Designing a helical minibinder for a mite fatty acid-binding protein

The site on this fatty acid-binding protein from Acariformes mites poses a problem of mixed chemistry. Oily side chains project from a helix, close to loops and strands that bear polar and charged groups. A binder has to cover the oily surface without crowding it or leaving polar atoms buried and unpaired. All structures and binding outcomes described here come from computation, and none has been measured.

The target sequence is: MVQFEGKYQLESSENFDEFLKELGVGFILRNLAKTTKPTIEVVKDGDYWVIKTHTSLKTTEIRFKIDEEFDESRMDGKTVKTVVVMDGDNTMVQTQKGDKEVKIIREFSETHLKTTCIVGEITSVRVYKRSV

The starting binder, 89 residues long, is: NLEEEIEELEEEIMELMEEIMNRIKSPKQKKFFKKLEKAIKAALKEFKKKKKKKKKKKKKDDEDVDEEEIEFLKEAKEELKDIRKLIFQ

Structure prediction before any mutation:
């Protein structure tokens, strides 16, 4: 069983500007995202999972139970119904049910977190290295 | 006129950027906003190139590019206001 809890630092990012553009994120935030190397923190709090994204500007988080729908506040100011499900024993699949469906697939390993972000035909892959 | 509106919006954006950069205490955040300033200037350069291209054709095409630039600047200005609120609350 892979350890999900930990801290992960952005190592590579592909096509993220196009992903954000498809979501309608404006020029300013897209350019800030290009220069930001966030850290992801994953914590288990009882039956809840908490995934924190730390940047120089702000820390955001989602708090959820697997298989239970929750309201997620996105950076674009929208609130969307979201559910996170397990896929096998190392992958979390987050589905945001907004105007456009967004999938965020998080594959955990001993050394990395691979995040695949999908909206429409756009796929962005961001790989984080597990830090000590 | 459209050129005057563009100049006003550009100045408002640069004043907002300067305000944000003067209030930021973190050197990392200052570096981010300096890169953002360069990106904004690059975008404005692209509008200038589009205008030069369309001037070879007809004057009416220049007004379409000006309207596009105004829309871009207005959206950027509102984003910067939101970011200022986020950072300084």
């Amino acid at each position: 069983m892979v350890q999900f809890e930990g801290k992960y630092q952005l190592e590579s990012s592909e096509n993220f500007d196009e992903f954000l553009k498809e979501l309608g994120v404006g020029f300013i935030l897209r350019n800030l995202a290009k220069t930001t190397k966030p850290t992801i923190e994953v914590v288990k709090d009882g039956d809840y999972w908490v995934i924190k994204t730390h940047t120089s500007l702000k820390t955001t988080e989602i708090r959820f139970k697997i298989d239970e729908e929750f309201d997620e506040s996105r950076m674009d100011g929208k609130t969307v119904k979201t559910v996170v499900v397990m896929d096998g024993d190392n992958t979390m699949v987050q589905t945001q049910k907004g105007d456009k469906e967004v999938k965020i697939i998080r594959e955990f390993s001993e050394t990395h977190l691979k995040t695949t972000c999908i909206v429409g035909e756009i796929t962005s892959v961001r790989v984080y290295k597990r830090s000590v | 006129n459209l050129e005057e509106e563009i100049e006003e919006l550009e100045e408002e954006i640069m004043e907002l950027m300067e305000e944000i950069m003067n209030r930021i205490k973190s050197p990392k955040q200052k570096k981010f906003f300096k890169k953002l300033e360069k990106a904004i200037k690059a975008a404005l350069k692209e509008f200038k190139k589009k205008k030069k291209k369309k001037k070879k054709k007809k004057k009416k095409d220049d007004e379409d590019v000006d309207e596009e630039e105004i829309e871009f600047l207005k959206e950027a200005k509102e984003e910067l206001k939101d970011i200022r609120k986020l950072i300084f609350q």

The target's helix presents Phe27, Ile28, Leu29, Asn31 and Leu32, just after the loop residue Gly26. Ser56, Leu57 and Met75 lie in nearby loops, and Lys58 and Gly77 in strands. The binder meets this surface with its second and third helices. Each variant is made from the template, meaning the best design so far, and is compared with it.

The first variant carries F72I, in the binder's third helix, where Phe72 rests against the target's Phe27. Introducing this replacement is predicted to lower affinity sharply, and no reliable bound arrangement emerges. Isoleucine is still oily, but it may be a poor substitute for a flat ring beside another ring. The template stays the same.

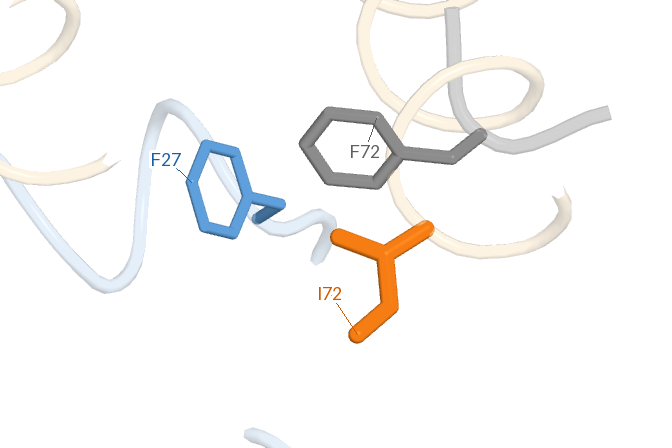
F72I beside the target's Phe27, with the old side chain in gray, the new one in orange and target residues in blue. Throughout, dashed lines are the polar contacts of just the one model drawn; only those that persist from model to model count as bonds in the text.

E79L changes a third-helix glutamate that hydrogen-bonds to the target's backbone from Gly26 through Leu29 and lies against Gly26 and Ile28. The binder bearing it is predicted to engage the target far less tightly than the template does, and cannot be placed with confidence. The first turn of a helix has free backbone NH groups, which a carboxylate can cap. Leucine cannot accept their hydrogen bonds, which probably explains the loss.

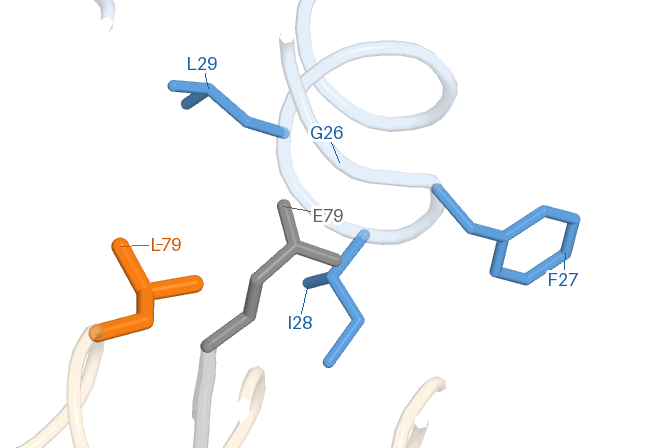
E79L with the target's Gly26, Phe27, Ile28 and Leu29.

Q29K and I40A come together in the binder's second helix. Gln29 grazes the target's Ser56 and Leu57, and Ile40 packs against its Ile28. The predicted outcome is a gain in binding, and this variant becomes the template. Lys29 has no lasting contact, while Ala40 still meets Ile28. The binder's Ala76 gains contact with Phe27 as Ala39 loses it, Glu79 gives up its hydrogen bond to Gly26, and Leu86 leaves Lys58. A smaller residue at 40 may let the target's helix settle differently, though neither replacement is tested alone.

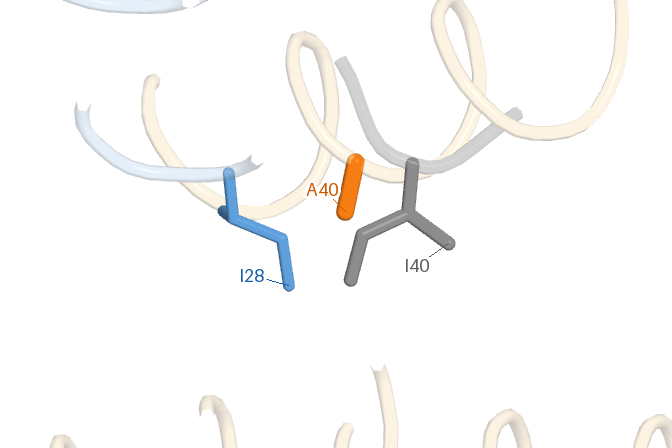
I40A near the target's Ile28, with the old binder superimposed on the new pose.

The next variant pairs E79R with L86K, both in the third helix. Glu79 now bonds to the backbone of the target's Phe27, Ile28 and Leu29, and Leu86 only brushes Met75. Introducing the pair lowers predicted affinity greatly and leaves no dependable pose. Arginine would bring positive charge and hydrogen-bond donors to a spot that seems to need an acceptor, although Lys86 may share in the loss.

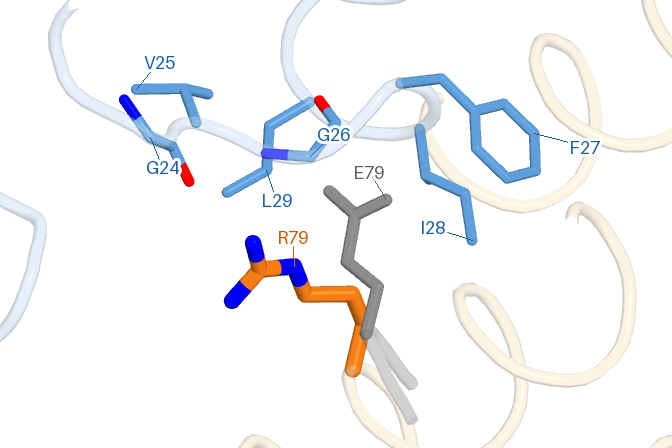
E79R superimposed on the earlier design's pose, with the target's Gly24 through Leu29.

A76E replaces a small third-helix residue that sits against the target's Phe27. This binder is expected to engage the target less tightly than the template. Glu76 reaches both Phe27 and Ile28, but placing a charge among oily side chains probably costs more in lost hydration than the added contact repays.

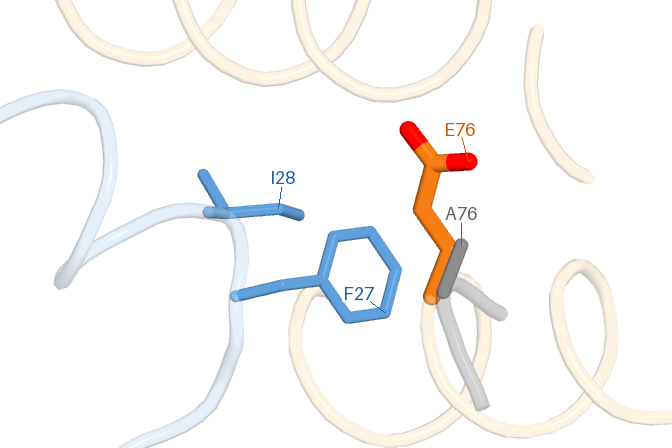
A76E with the target's Phe27 and Ile28.

K35G and L36V alter neighbors in the second helix. Lys35 lightly touches the target's Leu32 and Ser56, and Leu36 packs on Ile28. The modelled result is a gain in binding, and both replacements enter the template. Gly35 skims Leu32 and Leu57, Val36 skims Ile28, Leu29 and Leu32, and the binder's Glu75 now lies against Phe27. Less bulk may allow a better overall fit, but the contributions cannot be separated.

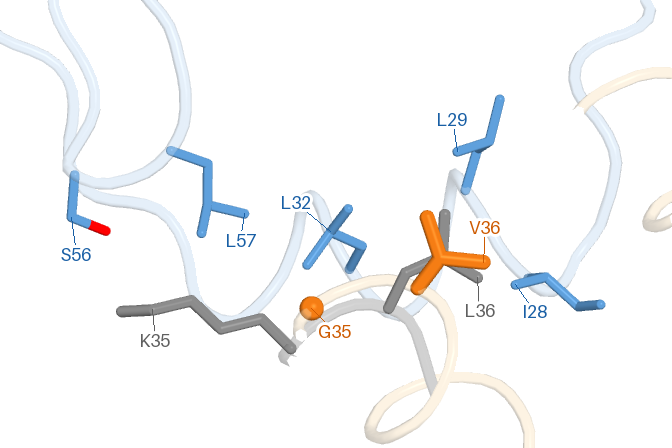
K35G and L36V with the target's Ile28, Leu29, Leu32, Ser56 and Leu57.

Q89T changes the binder's last residue, which makes only glancing contact with the target's Gly77. Introducing it keeps predicted affinity about where it was, and it is not adopted. Thr89 has no steady partner, suggesting that the original contact matters little.

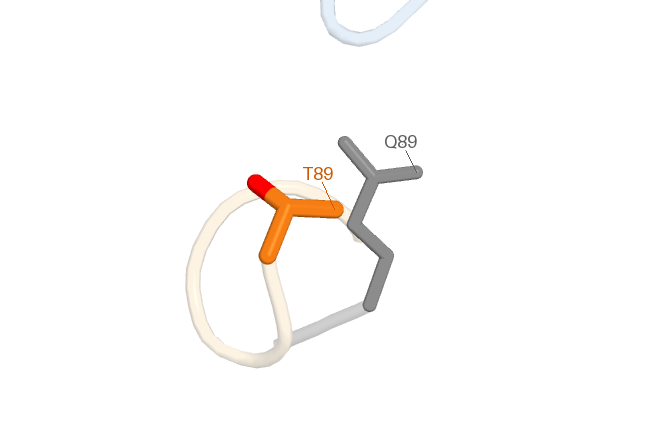
Q89T, with the old binder superimposed on the new pose and no target residue near enough to draw.

E79M puts methionine in place of the glutamate that bonds to the backbone of the target's Phe27, Ile28 and Leu29. The binder is predicted to hold the target far less tightly than the template does, with no trustworthy pose. Methionine is similar in reach and flexibility, but its sulfur is a poor acceptor, so the carboxylate itself appears to matter.

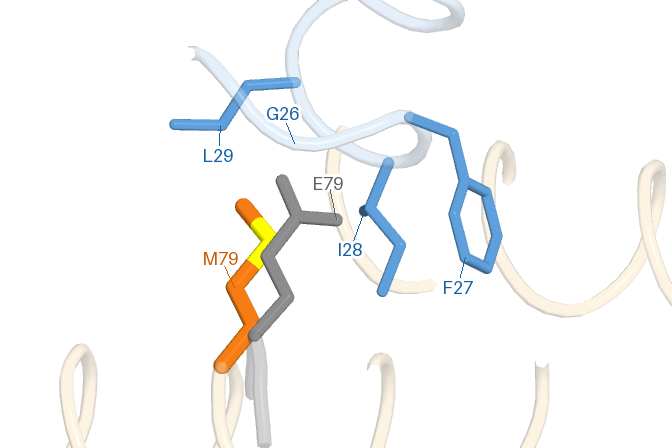
E79M superimposed on the earlier design's pose, with the target's Gly26, Phe27, Ile28 and Leu29.

E79S and L86Y change that same glutamate and a leucine that, in this template, lies against the target's Asp76. The computed outcome is a large loss of binding. Ser79 touches Ile28 but makes none of the backbone hydrogen bonds, presumably because it is too short. Tyr86 hydrogen-bonds to Lys58 and packs against it, Arg74 and Met75, while the binder's Ile83 gains contact with Ile28. These additions apparently cannot make up for the missing cap, though the tyrosine's own effect is unknown.

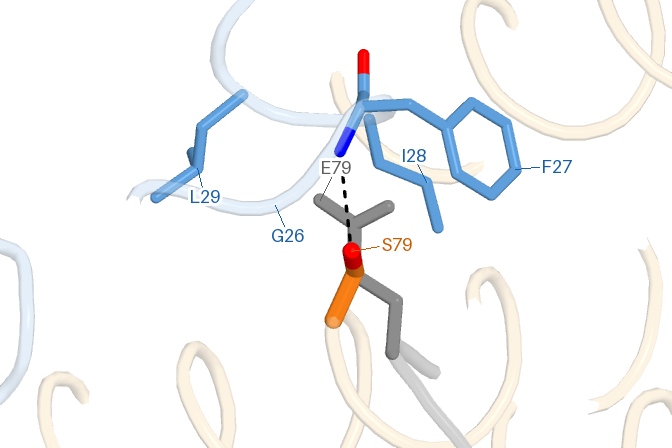
E79S with the target's Gly26, Phe27, Ile28 and Leu29.

E18D, in the binder's first helix, is combined with K60V, in a loop. Neither original residue has steady contact with the target. Introducing them leaves predicted affinity essentially unchanged, and the template is kept. The new side chains also stay clear of the interface.

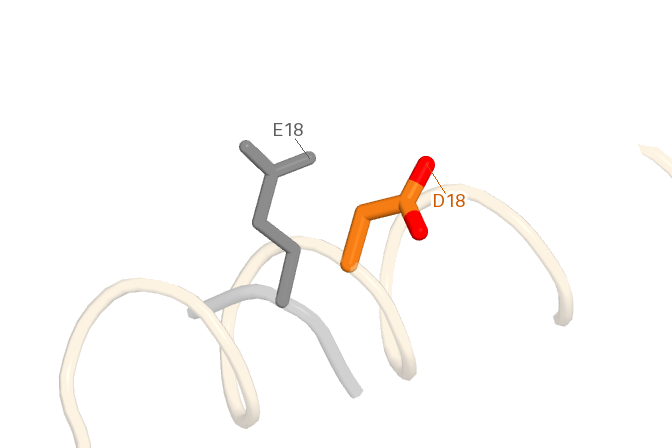
E18D, with no target residue near enough to draw.

F32Y adds a hydroxyl to a second-helix ring that currently packs against the target's Met75. This binder is predicted to engage the target more tightly than the template, and takes its place. Tyr32 lies against Leu32 and Lys58 instead. A ring with a polar tip plausibly suits this border between oily and charged surface, although no hydrogen bond from the hydroxyl is seen.

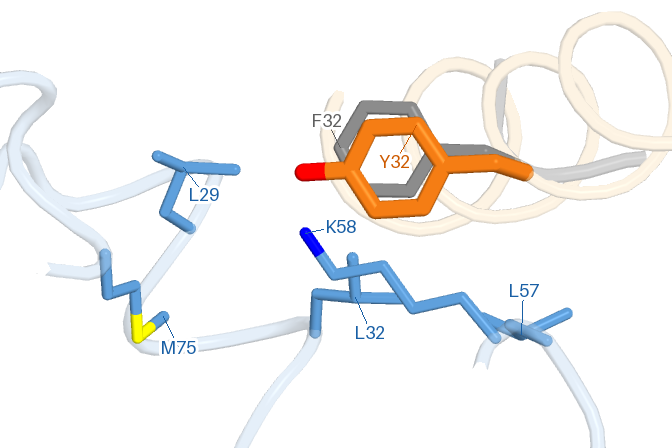
F32Y with the target's Leu29, Leu32, Leu57, Lys58 and Met75.

F72A removes the binder's ring that rests on the target's Phe27. The predicted outcome is a loss of binding. Ala72 hardly reaches Phe27, while the binder's Leu44 comes against that residue and Ala43 meets Asn31. Both replacements at 72 are consistent with a preference for an aromatic ring. The contacts do not explain why alanine costs less than isoleucine did, and the two are made on different templates.

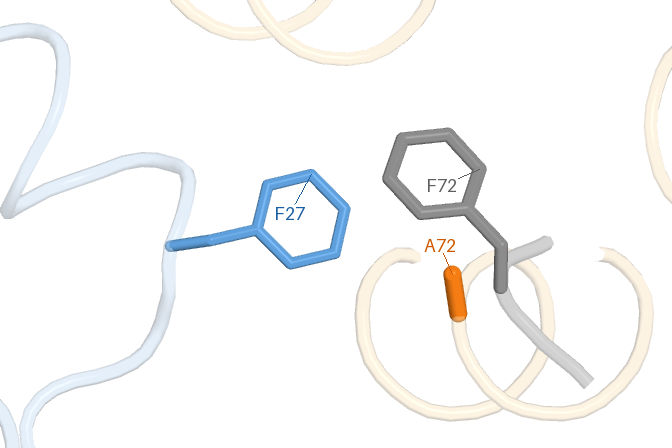
F72A beside the target's Phe27.

A42N and V65A affect second- and third-helix residues that have no regular contact with the target. Introducing them is expected to keep affinity much the same, and they are not carried forward. Asn42 just reaches the target's Asn31 and Ala65 stays away, so both positions seem peripheral.

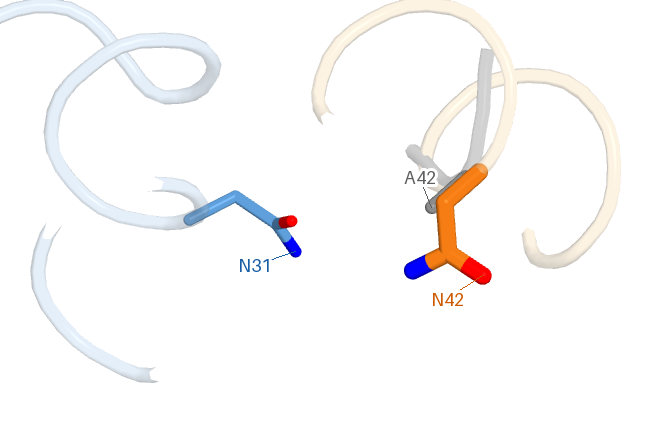
A42N near the target's Asn31.

V36S is combined with A76E. The binder's Val36 lightly touches the target's Ile28, Leu29 and Leu32, and Ala76 sits against Phe27. This variant is predicted to bind far less tightly than the template, and no convincing pose is found. Both replacements put polar groups against oily surface. A76E alone was less damaging on an earlier template, so serine may add to the penalty.

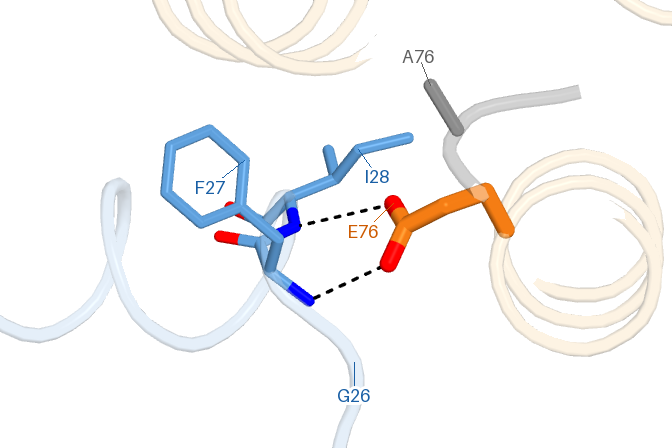
A76E with the target's Gly26, Phe27 and Ile28.

K31R and L80A change a second-helix lysine that hydrogen-bonds to the backbone of the target's Ser56 and a third-helix leucine that packs on Ile28. The modelled outcome is a loss of binding. Arg31 only grazes Ser56 and Leu57, Ala80 scarcely meets Ile28, and the binder's Ala76 loses contact with Phe27. The missing hydrogen bond, the thinner packing or both could be responsible.

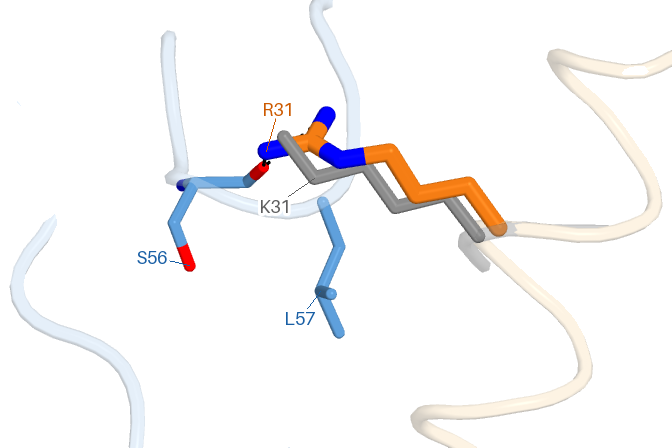
K31R with the target's Ser56 and Leu57.

K28I and E75W replace a second-helix lysine that brushes the target's Leu57 and a third-helix glutamate that lies against Phe27. Introducing the pair lowers predicted affinity. Ile28 of the binder still only brushes Leu57, and Trp75 makes slighter contact with Phe27 than the glutamate did. Neither oily side chain seems to find a snug place, and the loss cannot be assigned to either one.

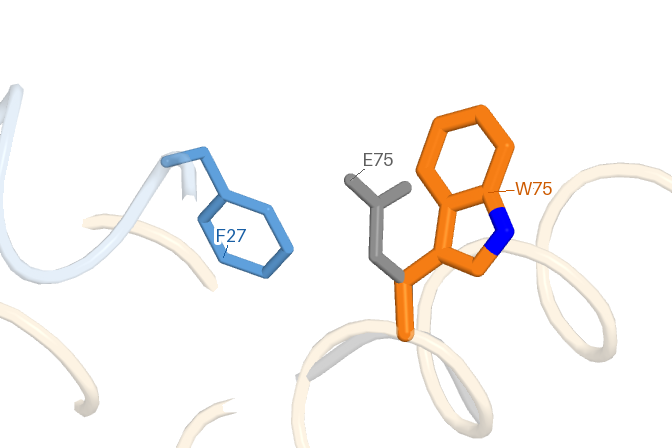
E75W beside the target's Phe27.

The best design overall carries Q29K, F32Y, K35G, L36V and I40A. It is predicted to bind far better than the starting binder, and its interface is modelled with confidence.

Its sequence is: NLEEEIEELEEEIMELMEEIMNRIKSPKKKKYFKGVEKAAKAALKEFKKKKKKKKKKKKKDDEDVDEEEIEFLKEAKEELKDIRKLIFQ

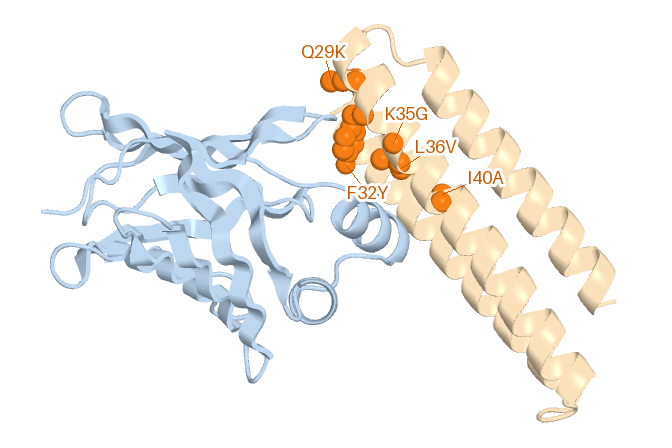
The final complex, with the target in pale blue, the binder in pale orange and side chains that differ from the start as orange spheres.

The predictions favor, above all, a glutamate at binder position 79, bonded to the backbone of the target's Phe27, Ile28 and Leu29. Every variant lacking it suffers a large predicted loss. Around that anchor they favor a mostly nonpolar surface, with Phe72, Ala43 and Ala76 against the target's Phe27, Ala40 and Leu80 against Ile28, Ile83 against Leu29, and Ala39 against Asn31 and Leu32. Toward the edge, tyrosine is preferred to phenylalanine at 32, and the best design retains Lys31 bonded to the target's Ser56 backbone and Glu75 beside Phe27. Smaller residues at 35, 36 and 40 are favored, although that evidence, like the evidence for 31, 75 and 80, comes from paired replacements. The predictions argue against losing the carboxylate at 79 or the ring at 72, placing a negative charge at 76, and possibly making 36 polar. The replacements tried at 18, 42, 60, 65 and 89 make little predicted difference.